Editing a minibinder against toxin RelG

A lone phenylalanine stands out in the binding site on RelG, a toxin from Bacillota. It belongs to a mostly helical surface that mixes leucines with polar and charged side chains.

Target sequence: MYYKVIYSKEAFKQLKKMDNHNKLYILSWIDKNLEDCNDPYERGKSLKEQFEGSIRYRVGDYRIITDIQVDKSLILVVNIEHRSKVYR

Starting 70-residue binder: DEARKELIAILEKFIKALKTGASEDEFNDIAKEYQKFADEGFDATALMADAPEEYRRALSLLQKFAEVNQ

Structure prediction before any mutation:
Amino acid sequence: MYYKVIYSKEAFKQLKKMDNHNKLYILSWIDKNLEDCNDPYERGKSLKEQFEGSIRYRVGDYRIITDIQVDKSLILVVNIEHRSKVYR
Amino acid sequence: DEARKELIAILEKFIKALKTGASEDEFNDIAKEYQKFADEGFDATALMADAPEEYRRALSLLQKFAEVNQ
């Protein structure tokens, strides 16, 4: 079973604000590691627990927040955060 | 076939830009080139169905990149 990636409106908005190099770096990572994958938990640090199916992936200076919808074989990219925002 | 050749040329520009770290303007121009090609109504995925994996992956990425930049 292979997963397909979809992006929330918020994730698209966040990507649009990035410069193209960061945007393409993140999109390429998602395409390589998540699109058509058979185990979205393999690369993520779920932090385990999956609180409601959430998995976080660290990609450079960003965190990609996803919601894994196993019953639909979908990975929803909910949010993309720059790590420097951690203390706010 | 002319459509496929045009698409391959766009993809080769994109692949080169990714490998060399092209400017913001160059990436924007490549996205516009692809958007113009896509507006002609060709099925880009079908045109590249038998292409090497590098080209098929590049097309998938370019489609997403162009979509985000709309």

All structures and outcomes here are computed predictions, untested by experiment. At the start, binder helix 4 lies against target Y7, F12, K23, L27 and their neighbours, while helices 1 and 2 meet the patch around target N20 and L24. Each design edits the incumbent, the best binder so far. Edited residues always belong to the binder.

The first design is L61V+V68I, in helix 4. L61 touches target L24, L27 and S28, and V68 sits among target F12, L15, K16 and K23. In silico, the pair should raise affinity, and it is kept. V61 now rests on target D31, while binder I68 and F65 both reach target L27. Isoleucine's extra carbon may fill the hydrophobic pocket better, though either edit could be responsible.

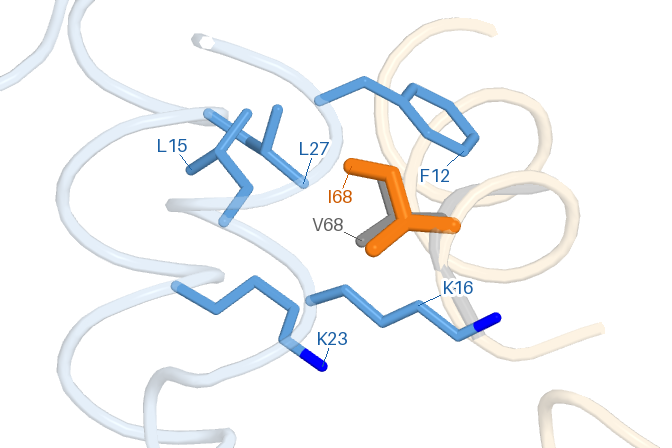
V68I beside target F12, L15, K16, K23 and L27, with the old side chain gray, the new one orange and the target blue. In every panel, a dashed line is a polar contact in that particular model; a bond that most other predictions lack is treated as absent in the text.

F14Q+E24S+I68M alters that pocket residue, along with F14 in helix 1, against target L24, and E24 in helix 2, which hydrogen-bonds to target N20. The combination greatly weakens predicted binding and is dropped. The binder shifts: Q14 bonds to target S28, S24 meets target H21, M68 loses target K16, and hydrogen bonds to target N20 disappear. Losing several anchors together plausibly lets it slide.

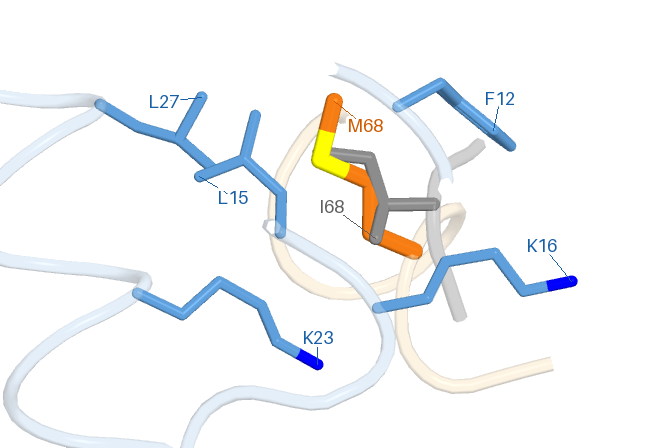
I68M among target F12, L15, K16, K23 and L27.

In L18T+F27I+E67A, L18 of helix 1 starts against target L24, F27 of helix 2 against target N20 and L24, and E67 of helix 4 against target F12. The binder is now expected to bind less readily, so the incumbent stays. I27 keeps only target L24, T18 merely grazes it, and A67 has no lasting partner. The smaller side chains probably bury less surface.

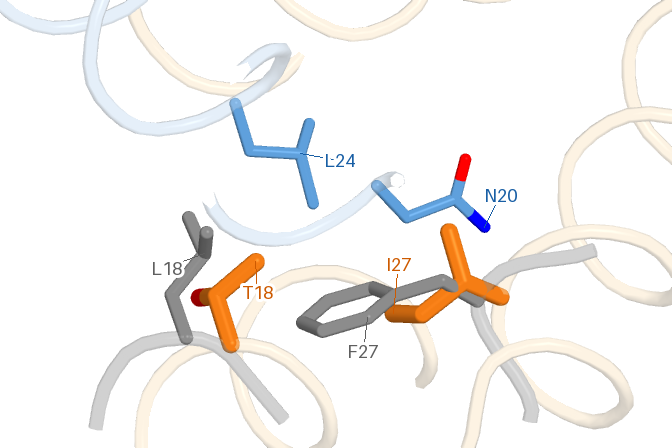
F27I+L18T near target N20 and L24.

E24M+V61N+K64H replaces E24, bonded to target N20, V61, on target D31, and K64, along target Y7 and L27. Modelled binding is far worse than the incumbent's, and the edits are discarded. No reliable arrangement emerges, so new contacts cannot be read. Methionine's inability to repeat glutamate's side-chain hydrogen bonds may contribute.

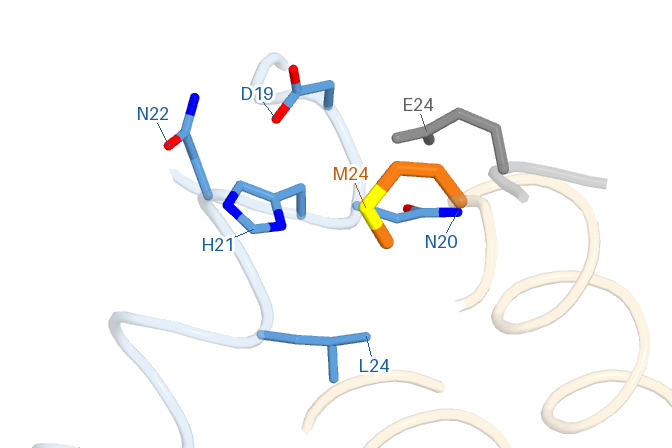
E24M overlaid on the earlier pose, near target D19, N20 and H21.

E24D+K64R+E67Y revisits E24, which also lies near the like-charged target D19, together with K64 on target Y7 and L27 and E67 on target F12. This variant is predicted to be a stronger binder and becomes the incumbent. R64 keeps the packing, hydrogen-bonds to the target V5 backbone and forms a salt bridge with target E35. Y67 lies on target F12. D24 gives up its bonds to target N20 but no longer crowds target D19. Arginine's reach, aromatic packing or reduced repulsion could each help.

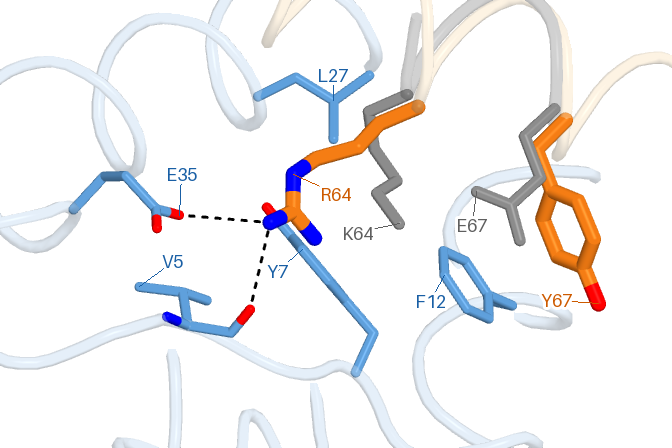
K64R+E67Y with target V5, Y7, F12, L27 and E35.

R57I+S60K changes the helix 4 residues that hold target D31, R57 by a salt bridge and S60 by a hydrogen bond. With these edits, the modelled binder grips far worse, and neither is kept. Its placement is uncertain. Isoleucine cannot bond to a carboxylate, and lysine may be too long to stand in for serine.

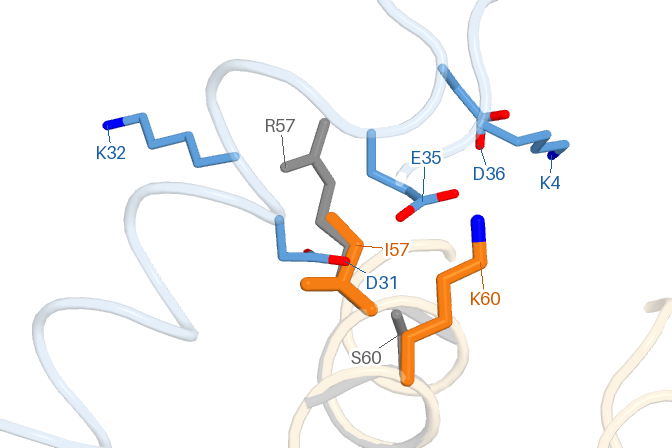
R57I+S60K overlaid on the earlier pose, near target D31, K32 and E35.

L18S+F27K+R57Q edits L18 and F27, both on target L24, and R57, paired with target D31. In silico, this should lower affinity sharply, so the incumbent stands. The binder finds no convincing position, perhaps because polar side chains cover a leucine poorly and glutamine cannot form a salt bridge.

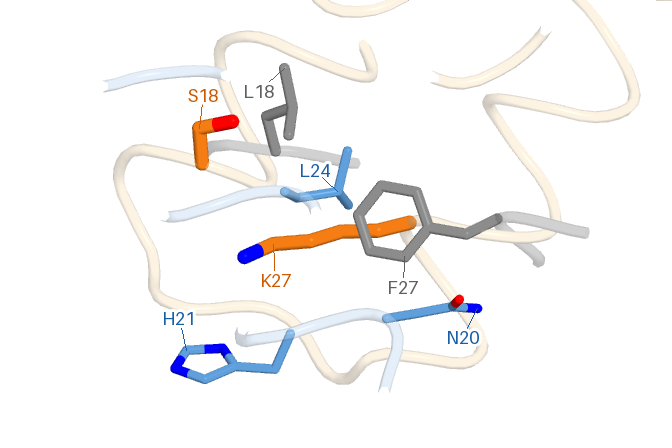
F27K+L18S near target N20, H21 and L24.

In D1S+F27L+Y34M, only F27 has a steady partner, target L24. The set strengthens predicted binding and is carried forward. Binder L27 still touches target L24, S1 and M34 stay out of the interface, and binder D24 loosens from target N20. These contacts do not explain the gain.

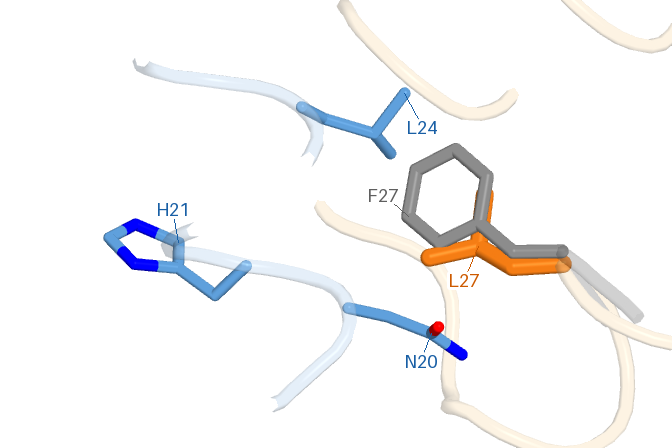
F27L near target N20, H21 and L24.

E54K+R57H+R64K changes E54, which has no steady partner, R57 on target D31, and R64, bonded to target V5 and E35. The binder is expected to bind about as before, and the incumbent remains. K54 makes no lasting contact, and K64 retains only its packing on target Y7 and L27. H57 hydrogen-bonds to target D31 and touches target S28 and K32, which may offset the lost salt bridges.

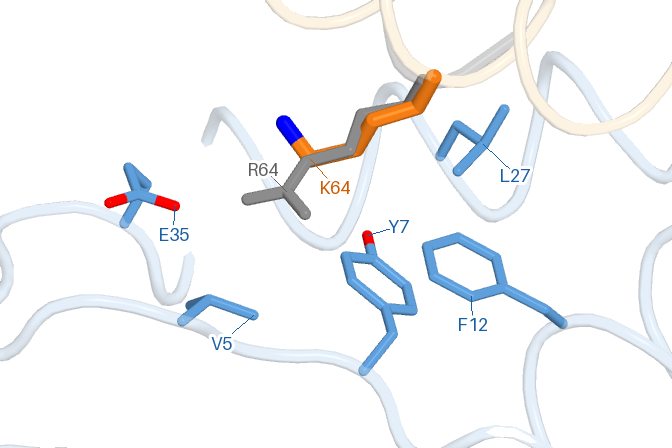
R64K with target V5, Y7, L27 and E35.

R57H+R64K+Y67E replaces the same arginines, plus Y67 on target F12. Computed binding is on par with the incumbent's, so nothing is adopted. H57 and K64 behave as before, and E67 still touches target F12. Evidently neither the ring at 67 nor the extra bonds of R64 are essential in this setting.

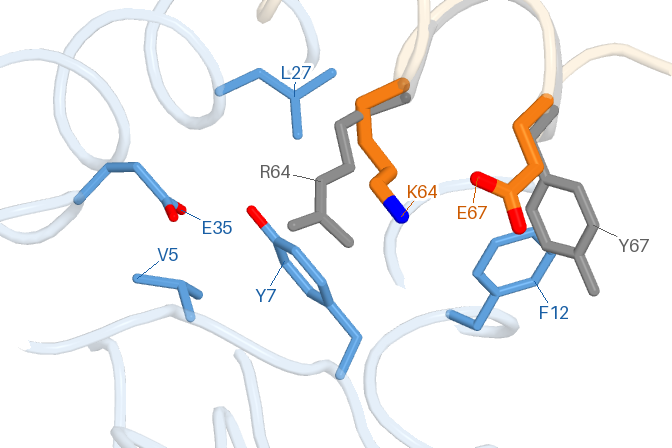
R64K+Y67E with target V5, Y7, F12 and E35.

R57K+I68Q alters the arginine on target D31 and the isoleucine in the pocket around target F12 and L15. The variant is predicted to be a much weaker binder and is set aside. No dependable complex forms in the model. Since lysine preserves the charge, burying a polar amide at 68 is the likelier cause, although it is not isolated.

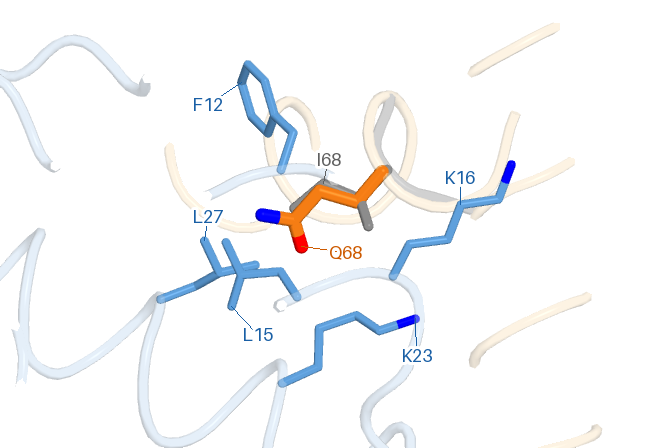
I68Q overlaid on the earlier pose, among target F12, L15, K16, K23 and L27.

F65I+I68S+N69F edits the same pocket residue, along with F65, against target N20, K23 and L24, and N69, hydrogen-bonded to target N20 and K23. With these edits, the binder should grip far worse, and they are dropped. Its position is unresolved, plausibly because the end of helix 4 loses both hydrophobic bulk and hydrogen bonds.

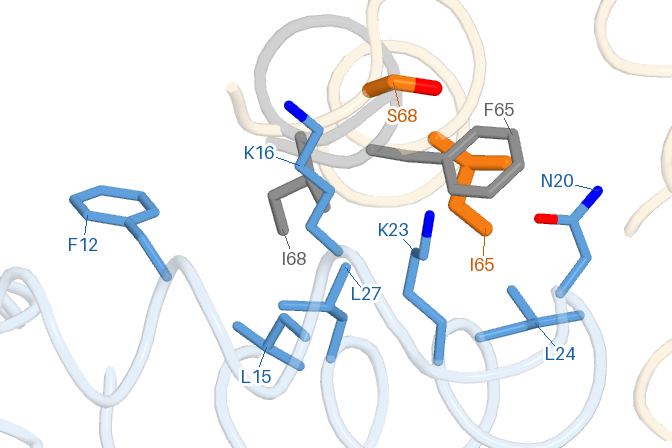
I68S+F65I with target F12, L15, N20, K23 and L24.

K19R+R57H changes K19, outside the interface in helix 1, and R57 on target D31. In silico, this should not appreciably alter affinity, and the incumbent stays. R19 has no steady partner, while H57 again bonds to target D31 and binder V61 gains target S28. A hydrogen bond with added packing seems able to replace this salt bridge.

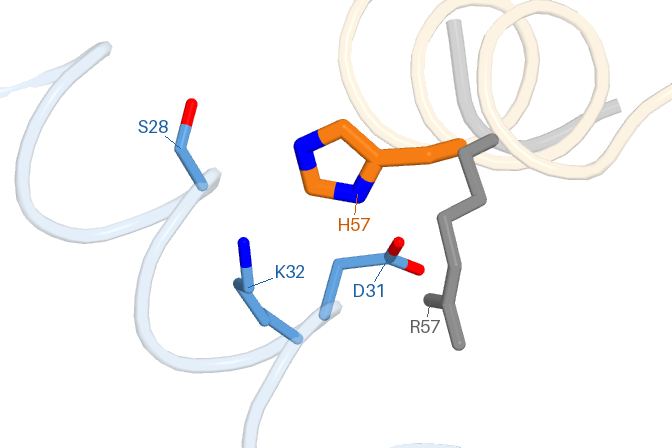
R57H beside target S28, D31 and K32.

S60F+F65A replaces the serine bonded to target D31 and the ring lying on target N20, K23 and L24. The pair greatly weakens computed binding and is rejected. F60 only brushes target D31 and E35, A65 scarcely reaches target K23, L24 and L27, and binder R64 loses its bond to target V5. Alanine probably leaves a gap that a ring at 60 cannot fill.

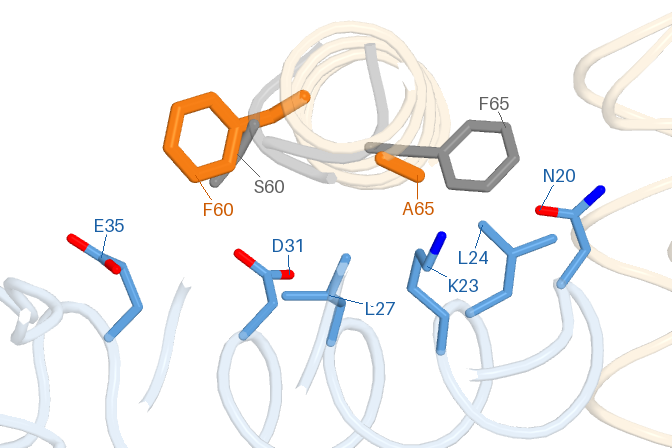
F65A+S60F with target N20, K23, L24, D31 and E35.

R64F+F65L+N69M changes R64, bonded to target V5 and E35, and F65 and N69, which share target N20 and K23. Predicted binding is far worse than the incumbent's, so the edits go no further. There is no trustworthy pose to inspect, but these nonpolar replacements presumably sacrifice hydrogen bonds that help align helix 4.

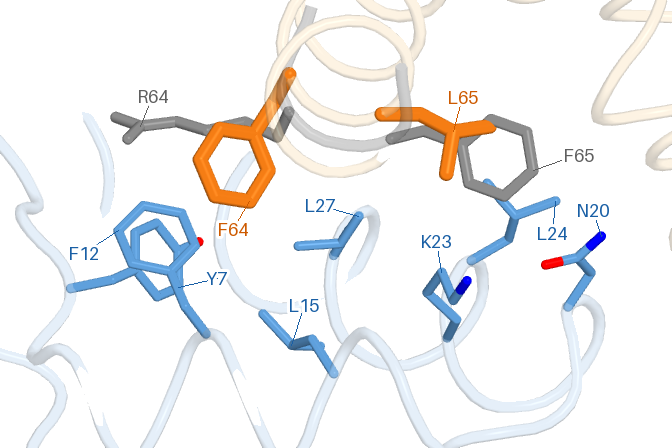
R64F+F65L with target Y7, N20, K23, L24 and L27.

In D24R+L27I+R57M, D24 starts by grazing target N20, binder L27 touches target L24, and R57 holds target D31. This variant is modelled as a much weaker binder and is not kept. It has no clear docking position. Methionine's lack of a donor for target D31 is a possible cause, as is isoleucine's different branching.

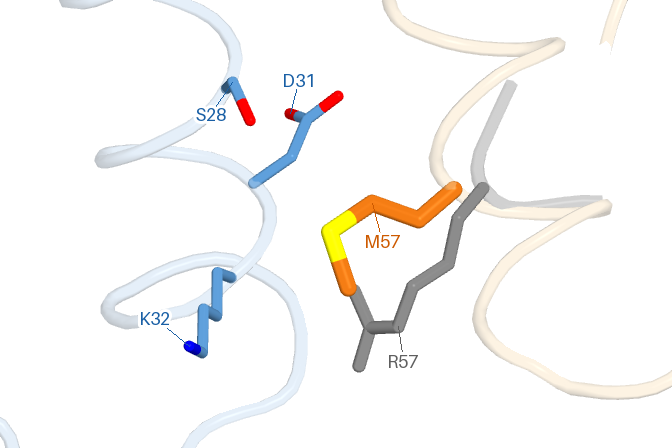
R57M beside target S28, D31 and K32.

R57H+Y67E edits the partners of target D31 and F12. With this pair, the binder is predicted to grip about the same, leaving the incumbent in place. H57 bonds to target D31, E67 touches target F12, and binder R64 loses its salt bridge to target E35, again suggesting that this bridge is dispensable.

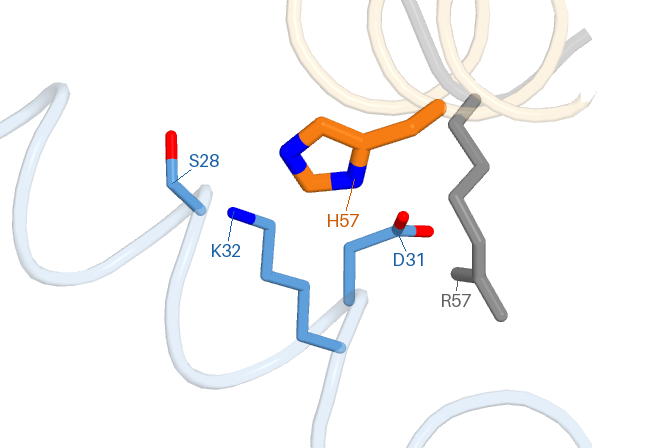
R57H with target S28, D31 and K32.

The best design overall carries D1S+E24D+F27L+Y34M+L61V+K64R+E67Y+V68I. It is predicted to bind far better than the start, with a confidently modelled interface.

Final sequence: SEARKELIAILEKFIKALKTGASDDELNDIAKEMQKFADEGFDATALMADAPEEYRRALSVLQRFAYINQ

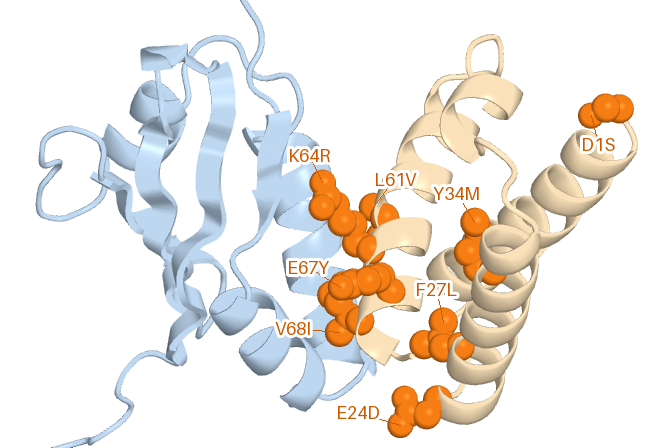
The final complex, with the target pale blue, the binder pale orange and side chains that differ from the start as orange spheres.

The predictions favor an interface carried by binder helix 4, though every preference is inferred from combined edits. They favor isoleucine at 68 in the pocket around target F12 and L15, phenylalanine at 65 over target K23 and L24, and asparagine at 69 bonding to target N20 and K23. Target D31 is well served by arginine or histidine at 57, serine at 60 and valine at 61. Binder position 64 accepts arginine or lysine along target Y7, and 67 accepts tyrosine or glutamate. From the other helices, target L24 wants hydrophobic cover, such as binder F14 and L27. The changes to avoid are polar side chains at binder 14, 18, 27 or 68, a smaller residue at 65, and nonpolar replacements for the hydrogen-bonding residues at 57, 60 and 69.